Mutating a minibinder against a DUF1476 domain-containing protein from Hyphomicrobiales

Target sequence: MSSFNEREQSIEAKFAHDENLRFKATARRNKLLGQWAAGLLGLDATAAGDLVTRIIRADFEEQGDEDVFRFLRAEFDKHQIEQSDHQIRRTMDELLVEAVDQVQAGI

Starting binder, 90 residues: MDPFDELLQRAIEEVRKEENIEGVKEAAFRALEKVKDDPEYKPYVKGFEKIVKKHDPEVVMAFLKHLKYDPGAREFYKKAFEELAKEEEQ

This is the structural model for those sequences.
């Protein structure tokens, strides 16, 4: 049984009721995602901030978040980081859940 | 084109031109300043300004993307900004 899937479905229901939550959570998720990737890449604080910015710009360019996935795939391949497509997509989903919790908590 | 949609498109284009995220809010404000005295856009300018002023650059970008790709969100915020403009006149 996967409570993650149930929580993911609950988040989509929350998005239907709160337009402000969707864009705030997406912005927060991209920051969390960049921090996660920076950790795997061994980046210092400045380089981590630059990576977050690049993720935000990738996400801006098209509907959905496929640009973000492709950006991360390319970065991990370039730096020989072992993360499968499934692992990347799972992390993107998990960090969206975390981002929603953070936005709703006011942090 | 609907004035709300045109204002949105102008803000998106200015933001897209910015190389650095630090300039995103100023870019969005530039788009708003160009039309703030035009009666067709005036009902929406204050609402967009409040969002741009209230949030960090990355949140502003996420807002603009949300409106670009979600017609329901556009209608929601268009109505909200029209109501804000009416309250200001009171």
């Amino acid at each position: 049984m996967s409570s993650f899937n149930e929580r993911e479905q609950s988040i989509e229901a929350k998005f239907a009721h709160d337009e402000n939550l969707r864009f705030k959570a997406t912005a927060r998720r991209n920051k969390l995602l960049g921090q996660w990737a920076a950790g795997l890449l061994g980046l210092d604080a400045t380089a981590a901030g630059d990576l977050v910015t690049r993720i935000i710009r990738a996400d801006f360019e098209e509907q959905g978040d496929e640009d973000v996935f492709r950006f991360l795939r390319a970065e991990f391949d370039k730096h020989q980081i072992e993360q499968s497509d499934h692992q990347i997509r799972r992390t993107m989903d998990e960090l969206l859940v975390e981002a929603v919790d953070q936005v709703q908590a006011g942090i | 084109m609907d004035p709300f949609d045109e204002l949105l498109q102008r803000a998106i284009e200015e933001v897209r031109k910015e190389e650095n995220i630090e300039g995103v809010k100023e870019a969005a404000f530039r788009a708003l300043e160009k039309v703030k005295d035009d009666p067709e856009y005036k009902p929406y300018v204050k609402g967009f300004e409040k969002i741009v002023k209230k949030h960090d650059p990355e949140v502003v970008m996420a807002f603009l993307k949300h409106l670009k790709y979600d017609p329901g969100a556009r209608e929601f915020y268009k109505k909200a900004f029209e109501e804000l403009a009416k309250e200001e006149e009171q």

All structures here are computed, and each effect on binding is judged from those modelled complexes rather than measured.

1. The I12L, F63I candidate probably binds much less strongly than the starting binder. Originally, binder Ile12 in helix 1 rests against target Phe60, and binder Phe63 in helix 4 against target Phe23. The mutant cannot be placed reliably on the target. Both mutations stay hydrophobic, so shape may matter at these aromatic patches, though either could be responsible. The starting binder remains the parent sequence.

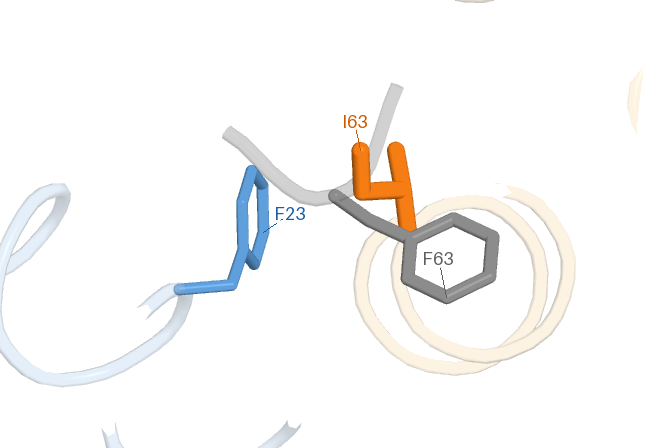
F63I beside target Phe23, with the old side chain in gray, the new one in orange and target residues in blue. Each close-up shows one of several predicted models, with close polar atoms joined by dashes; the text follows the consensus of the predictions, so the two can differ.

2. The model suggests that Y69D with E83R raises affinity. In helix 4, binder Tyr69 lies against target loop residues Glu62 and Gln63. Asp69 keeps the Gln63 contact and hydrogen bonds to the backbone of target Gly64, while binder Lys68 gains hydrogen bonds to the backbone of target Phe60 and Glu61. A shorter side chain may let the helix settle against this loop. Binder position 83, in helix 5, makes no consistent contact before or after. Both mutations enter the parent sequence.

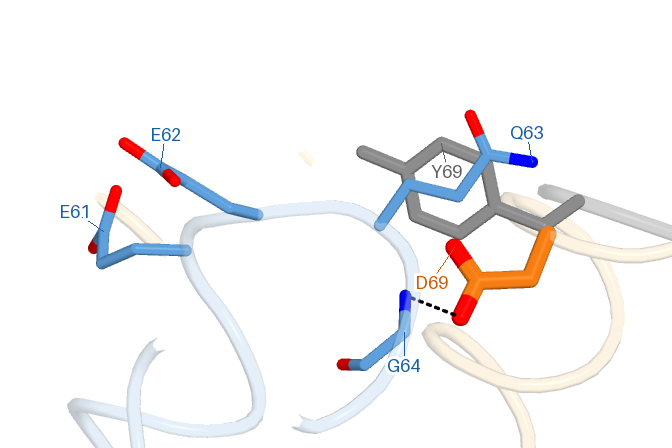
Y69D with target Glu61, Glu62, Gln63 and Gly64.

3. For the N20E, I21R, F63K candidate, the interface is predicted to bind far worse. Binder Asn20, in a loop, has no regular target partner, but binder Ile21 in helix 2 touches target Thr53 and Ile56, and Phe63 meets target Phe23. No dependable complex emerges, plausibly because charges now face nonpolar surfaces. The parent sequence stays.

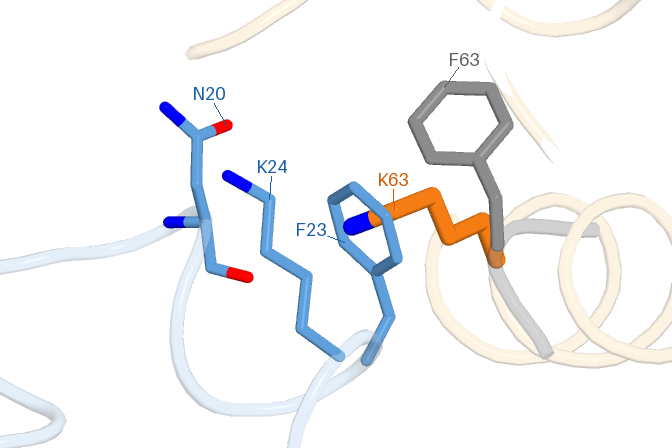
F63K overlaid on the parent's pose, near target Asn20, Phe23 and Lys24.

4. Carrying R16K and D69Y, the binder is expected to interact more weakly than the parent sequence. Binder Arg16 in helix 1 forms a salt bridge with target Glu61, whereas Lys16 only leans on target Phe60. The restored Tyr69 touches target Glu62 and Gln63 and hydrogen bonds to the Glu61 backbone, but the bond to Gly64 disappears, as do the backbone bonds made by binder Lys68. This supports a role for Asp69 in seating Lys68, although the lost salt bridge could also explain the decline. Neither mutation is kept.

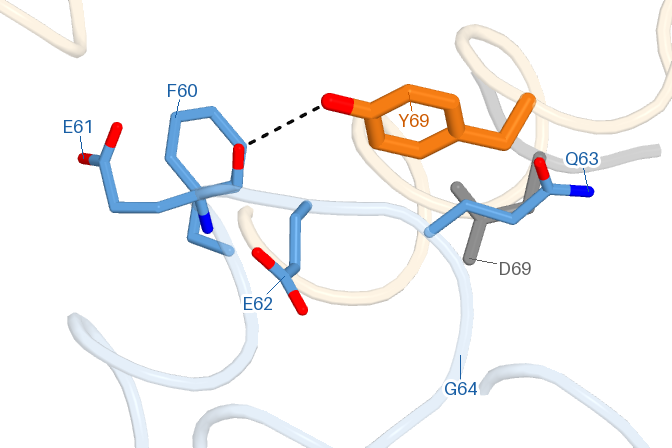
D69Y beside target residues Phe60 through Gly64.

5. With R16W, E19V and A62I, the modelled complex forms much less readily. Binder Trp16 lies against target Phe60 and Glu61 but cannot make a salt bridge. Binder loop position 19 only grazes target Arg57, as either Glu or Val. In helix 4, Ile62 adds target Thr26 to the Phe23 and Ala27 contacts of binder Ala62. The extra bulk may crowd a snug site, or the missing charge pair may dominate. All three are dropped.

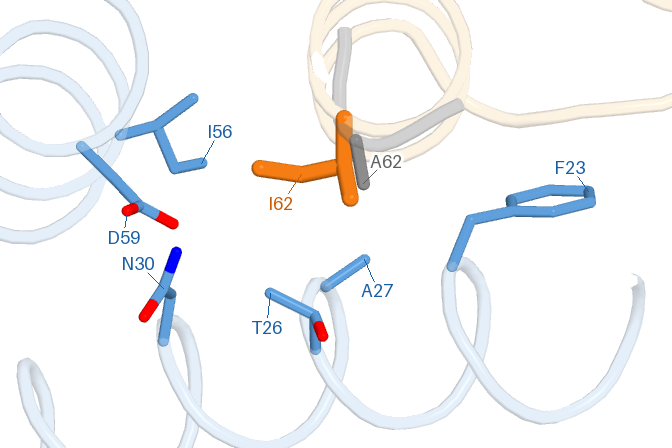
A62I among target Phe23, Thr26, Ala27, Asn30, Ile56 and Asp59.

6. The R16F, K65M candidate probably binds far more weakly. In the parent, binder Lys65 in helix 4 forms a salt bridge with target Asp59, hydrogen bonds to the backbone of Asp59, Glu62 and Gly64, and lies along Phe60. Methionine has similar reach but no charged amino group, and binder Phe16 likewise cannot pair with target Glu61. The model finds no convincing binding arrangement, and the parent is retained.

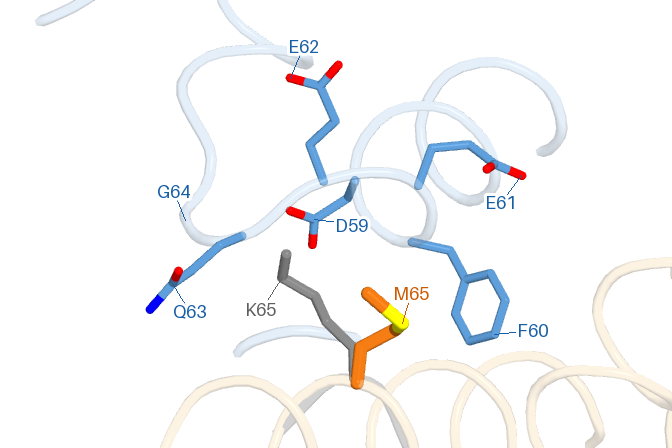
K65M superimposed on the parent's pose, beside target Asp59 through Gly64.

7. The model suggests that I12F with K65E leaves affinity much lower than before, and it cannot position the binder with any certainty. Binder Glu65 would put a negative charge beside target Asp59 and the backbone oxygens that suit lysine. Binder Phe12 would also need more room against target Phe60 than isoleucine does. Neither is carried forward.

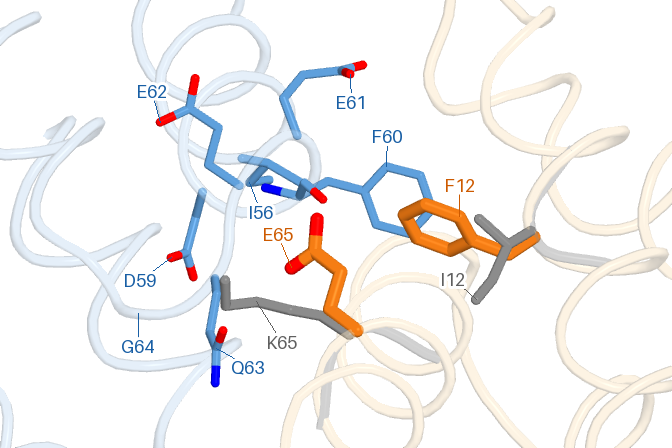
K65E and I12F laid over the parent's pose, with target Ile56 and Asp59 through Gly64.

8. For R16V, I21G and K65D together, the predicted interface is far poorer, with no trustworthy placement. Binder Val16 gives up the charge that pairs with target Glu61, Gly21 has no side chain to cover target Thr53 and Ile56, and Asp65 would probably repel target Asp59. Any of these could account for the result, and the parent is unchanged.

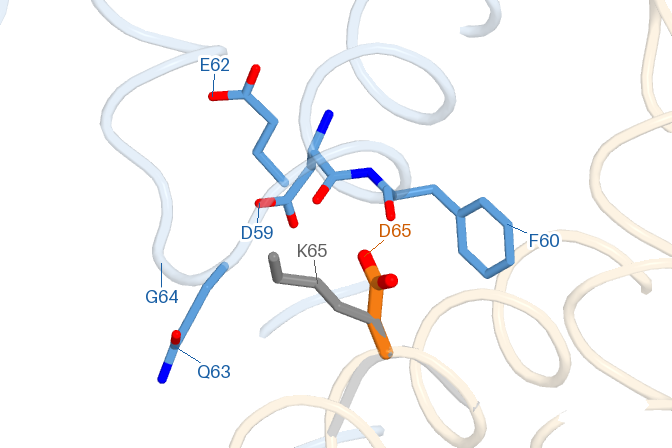
K65D on the parent's pose, next to target Asp59, Phe60, Glu62, Gln63 and Gly64.

9. Carrying E58R, F63I and K68L, the binder is predicted to hold the target much more weakly than its parent does. All three sit in helix 4. Binder Glu58 only brushes target Ala27 and Ile56, but Ile63 removes the ring that meets target Phe23, and Leu68 cannot reproduce lysine's hydrogen bonds to the target backbone. With no settled pose, the cause stays open. The candidate is discarded.

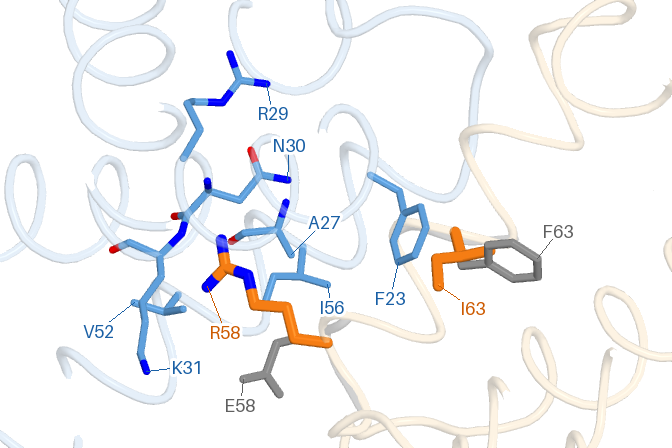
E58R and F63I overlaid on the parent's pose, with target Phe23, Ala27, Arg29, Asn30, Lys31, Val52 and Ile56.

10. With F76Y and Y77P, the complex is expected to form less readily. In helix 5, binder Phe76 and Tyr77 both rest on target Glu19, and Tyr77 hydrogen bonds to target Asn20. Neither replacement keeps a stable contact. Binder His66 also leaves target Phe23, and binder Lys68 loses its bond to the target Glu61 backbone, although binder Asp70 is no longer near the like-charged target Glu19. Proline may distort the helix as well as removing a ring. The parent stands.

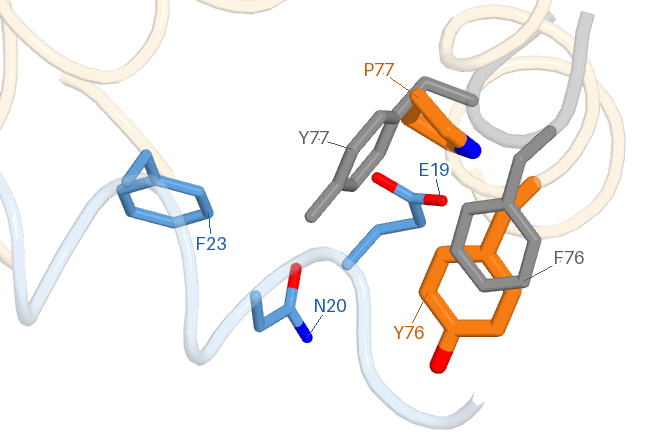
Y77P and F76Y near target Glu19, Asn20 and Phe23.

11. The R16H, K68V, D69V candidate probably binds much less strongly, and its position on the target is unresolved. Binder His16 is shorter than arginine and mostly neutral, a poor partner for target Glu61. The valines cannot make the side-chain hydrogen bonds that binder Lys68 and Asp69 offer the target backbone, and they are less comfortable in a helix. None is adopted.

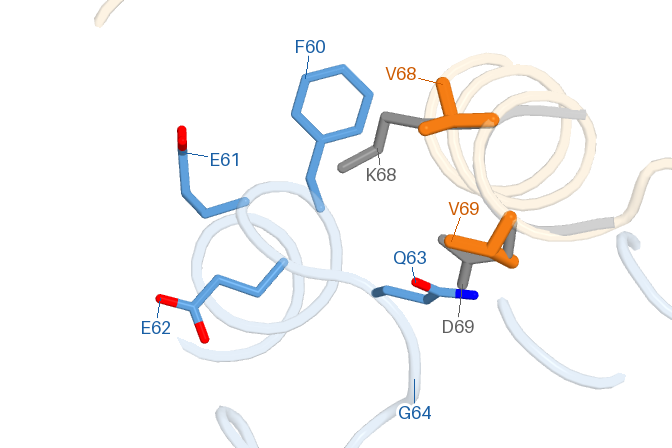
D69V and K68V superimposed on the parent's pose, beside target Phe60 through Gly64.

12. The model suggests that V15W, E18D and V24E together sharply lower affinity. Binder Trp15 in helix 1 touches target Phe60 as valine does, and loop residue Asp18 keeps the backbone hydrogen bond to target Arg57. Binder Glu24 in helix 2 adds a salt bridge to Arg57 where valine has no steady partner, and binder Phe76 gains target Phe15 and Ala16. These contacts do not explain the drop; strain within the binder is one possibility. The parent stays.

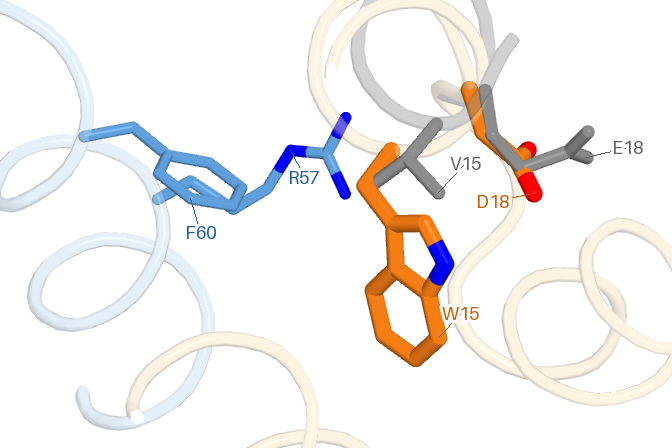
V15W and E18D with target Arg57 and Phe60.

13. For the R16W, K65N candidate, computed binding is far worse, and no credible complex is found. Binder Asn65 can donate hydrogen bonds, but it lacks lysine's reach and its charge for target Asp59. Binder Trp16 again removes the charged partner of target Glu61, so the two effects cannot be separated. Both mutations are set aside.

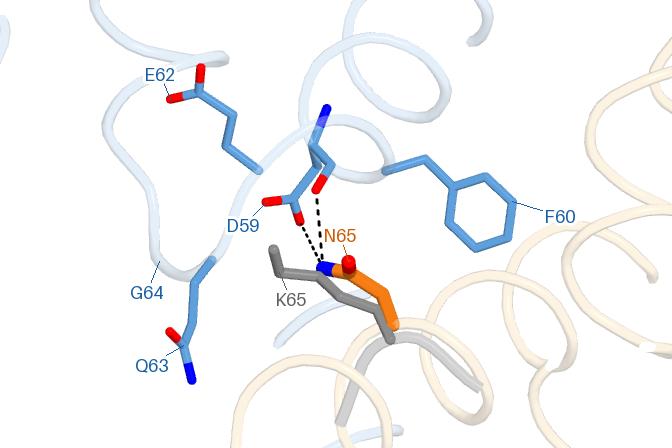
K65N near target Asp59, Phe60, Glu62, Gln63 and Gly64.

14. Carrying E18W and Y77W, the binder forms a stronger predicted interaction than the parent sequence. Binder Trp18 keeps the backbone bond to target Arg57 and now also lies against Thr53 and Arg57. Binder Trp77 gives up the hydrogen bond to target Asn20 but spreads across Glu19, Asn20 and Phe23. Elsewhere, binder Arg16 and Lys68 gain contact with target Phe60, and binder Ala62 with Thr26. Lys68 loses its bond to target Glu61, and binder Asp70 no longer sits near target Glu19. The broad indole rings may help by covering more surface. This becomes the parent sequence.

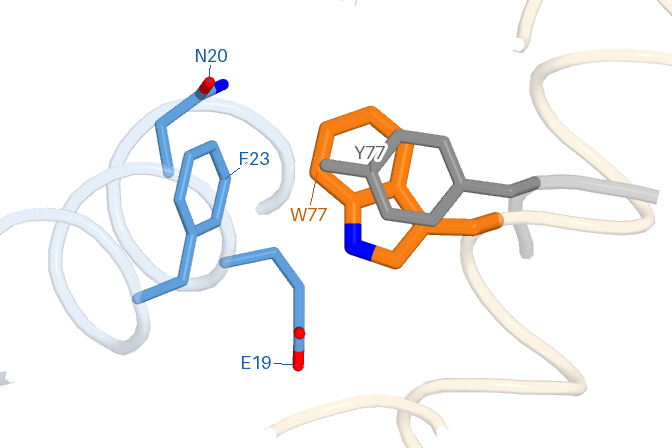
Y77W with target Glu19, Asn20 and Phe23.

15. With H55N, H66R and F76G, the modelled complex forms more readily. Binder Arg66 in helix 4 turns histidine's hydrogen bond with target Glu19 into a salt bridge, though it sits near the positive target Arg22 and no longer rests on Phe23. Binder loop residue 55 goes from lying against target Phe23 to skimming Phe23 and Lys24. Binder Gly76 gives up contact with target Ala16 and Glu19 and just grazes Phe15. This may make room for binder Trp77, which leaves target Asn20, reaches Phe15 and Ala16, and hydrogen bonds to Glu19. An unfavorable approach of binder Lys54 to target Lys24 also disappears. All three join the parent sequence, with their separate contributions unknown.

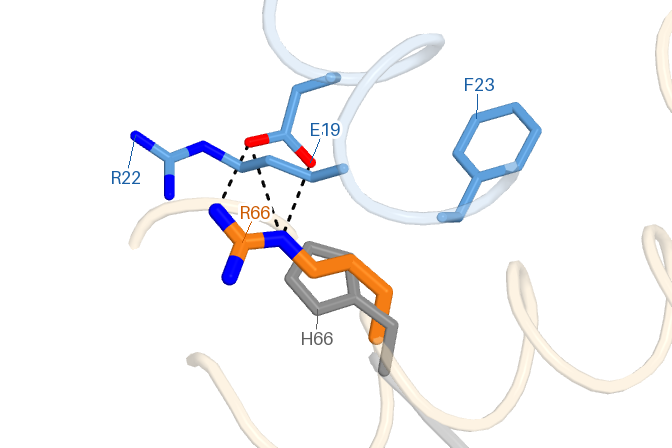
H66R with target Glu19, Arg22 and Phe23.

16. The A62S, F63H, D69T candidate probably binds far less strongly, and the model cannot settle on a placement. Binder Ser62 and His63 bring polar groups to the largely nonpolar patch of target Phe23, Thr26 and Ala27. Binder Thr69 may also fail to reproduce aspartate's hold on target Gln63 and Gly64. The parent is kept.

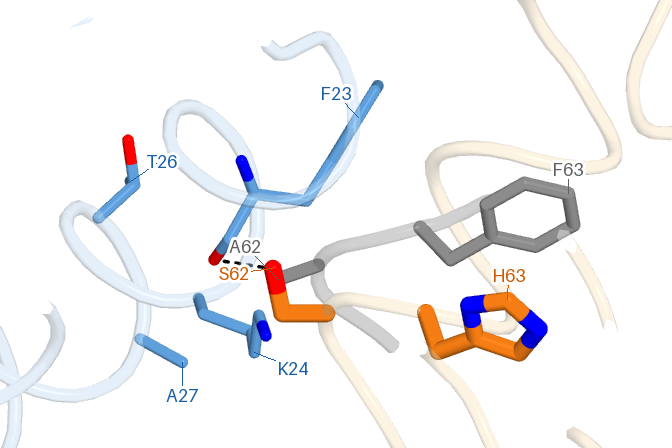
A62S and F63H overlaid on the parent's pose, with target Phe23, Lys24, Thr26 and Ala27.

The best design is candidate 15, which carries E18W, H55N, H66R, Y69D, F76G, Y77W and E83R. Its interface is modelled with confidence, and it is predicted to bind far better than the starting binder.

Final sequence: MDPFDELLQRAIEEVRKWENIEGVKEAAFRALEKVKDDPEYKPYVKGFEKIVKKNDPEVVMAFLKRLKDDPGAREGWKKAFERLAKEEEQ

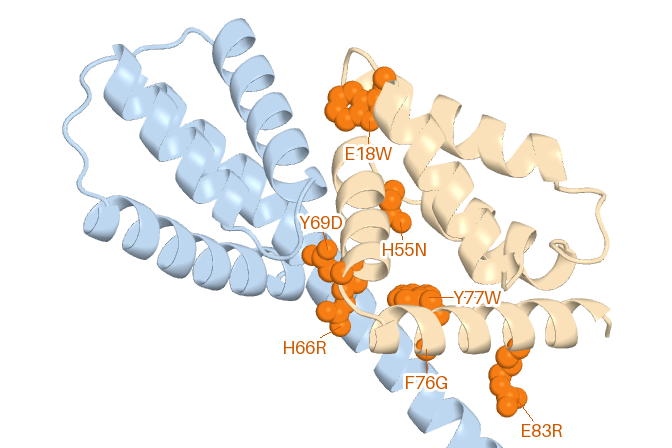
The final complex, with the target in pale blue, the binder in pale orange and side chains that differ from the start as orange spheres.

The predictions favor nonpolar cover for the target's exposed phenylalanines. Binder Ile12, Met61 and Leu64 gather around target Phe60, with Ile21 and Met61 covering neighboring Ile56. Binder Val59, a small Ala62 and an aromatic Phe63 meet target Phe23.

Around these patches, the models favor long, positive side chains facing target acids: binder Lys65 with Asp59, Arg16 with Glu61, Arg66 with Glu19 and, in the final complex, Arg83 with Glu12. Binder Lys68 and a short, polar Asp69 hydrogen bond to the target backbone at Phe60, Gln63 and Gly64. At the edges, binder Trp18 keeps a backbone bond to target Arg57, and Trp77, beside a small residue 76, covers target Phe15, Ala16 and Glu19.

The predictions argue against replacing binder Arg16, Phe63, Lys65 or Lys68, disturbing Ile12, Ile21 or Ala62, and putting proline at 77. Every candidate that does so fares worse, but each carries several mutations, so these cautions rest on combined results rather than isolated effects.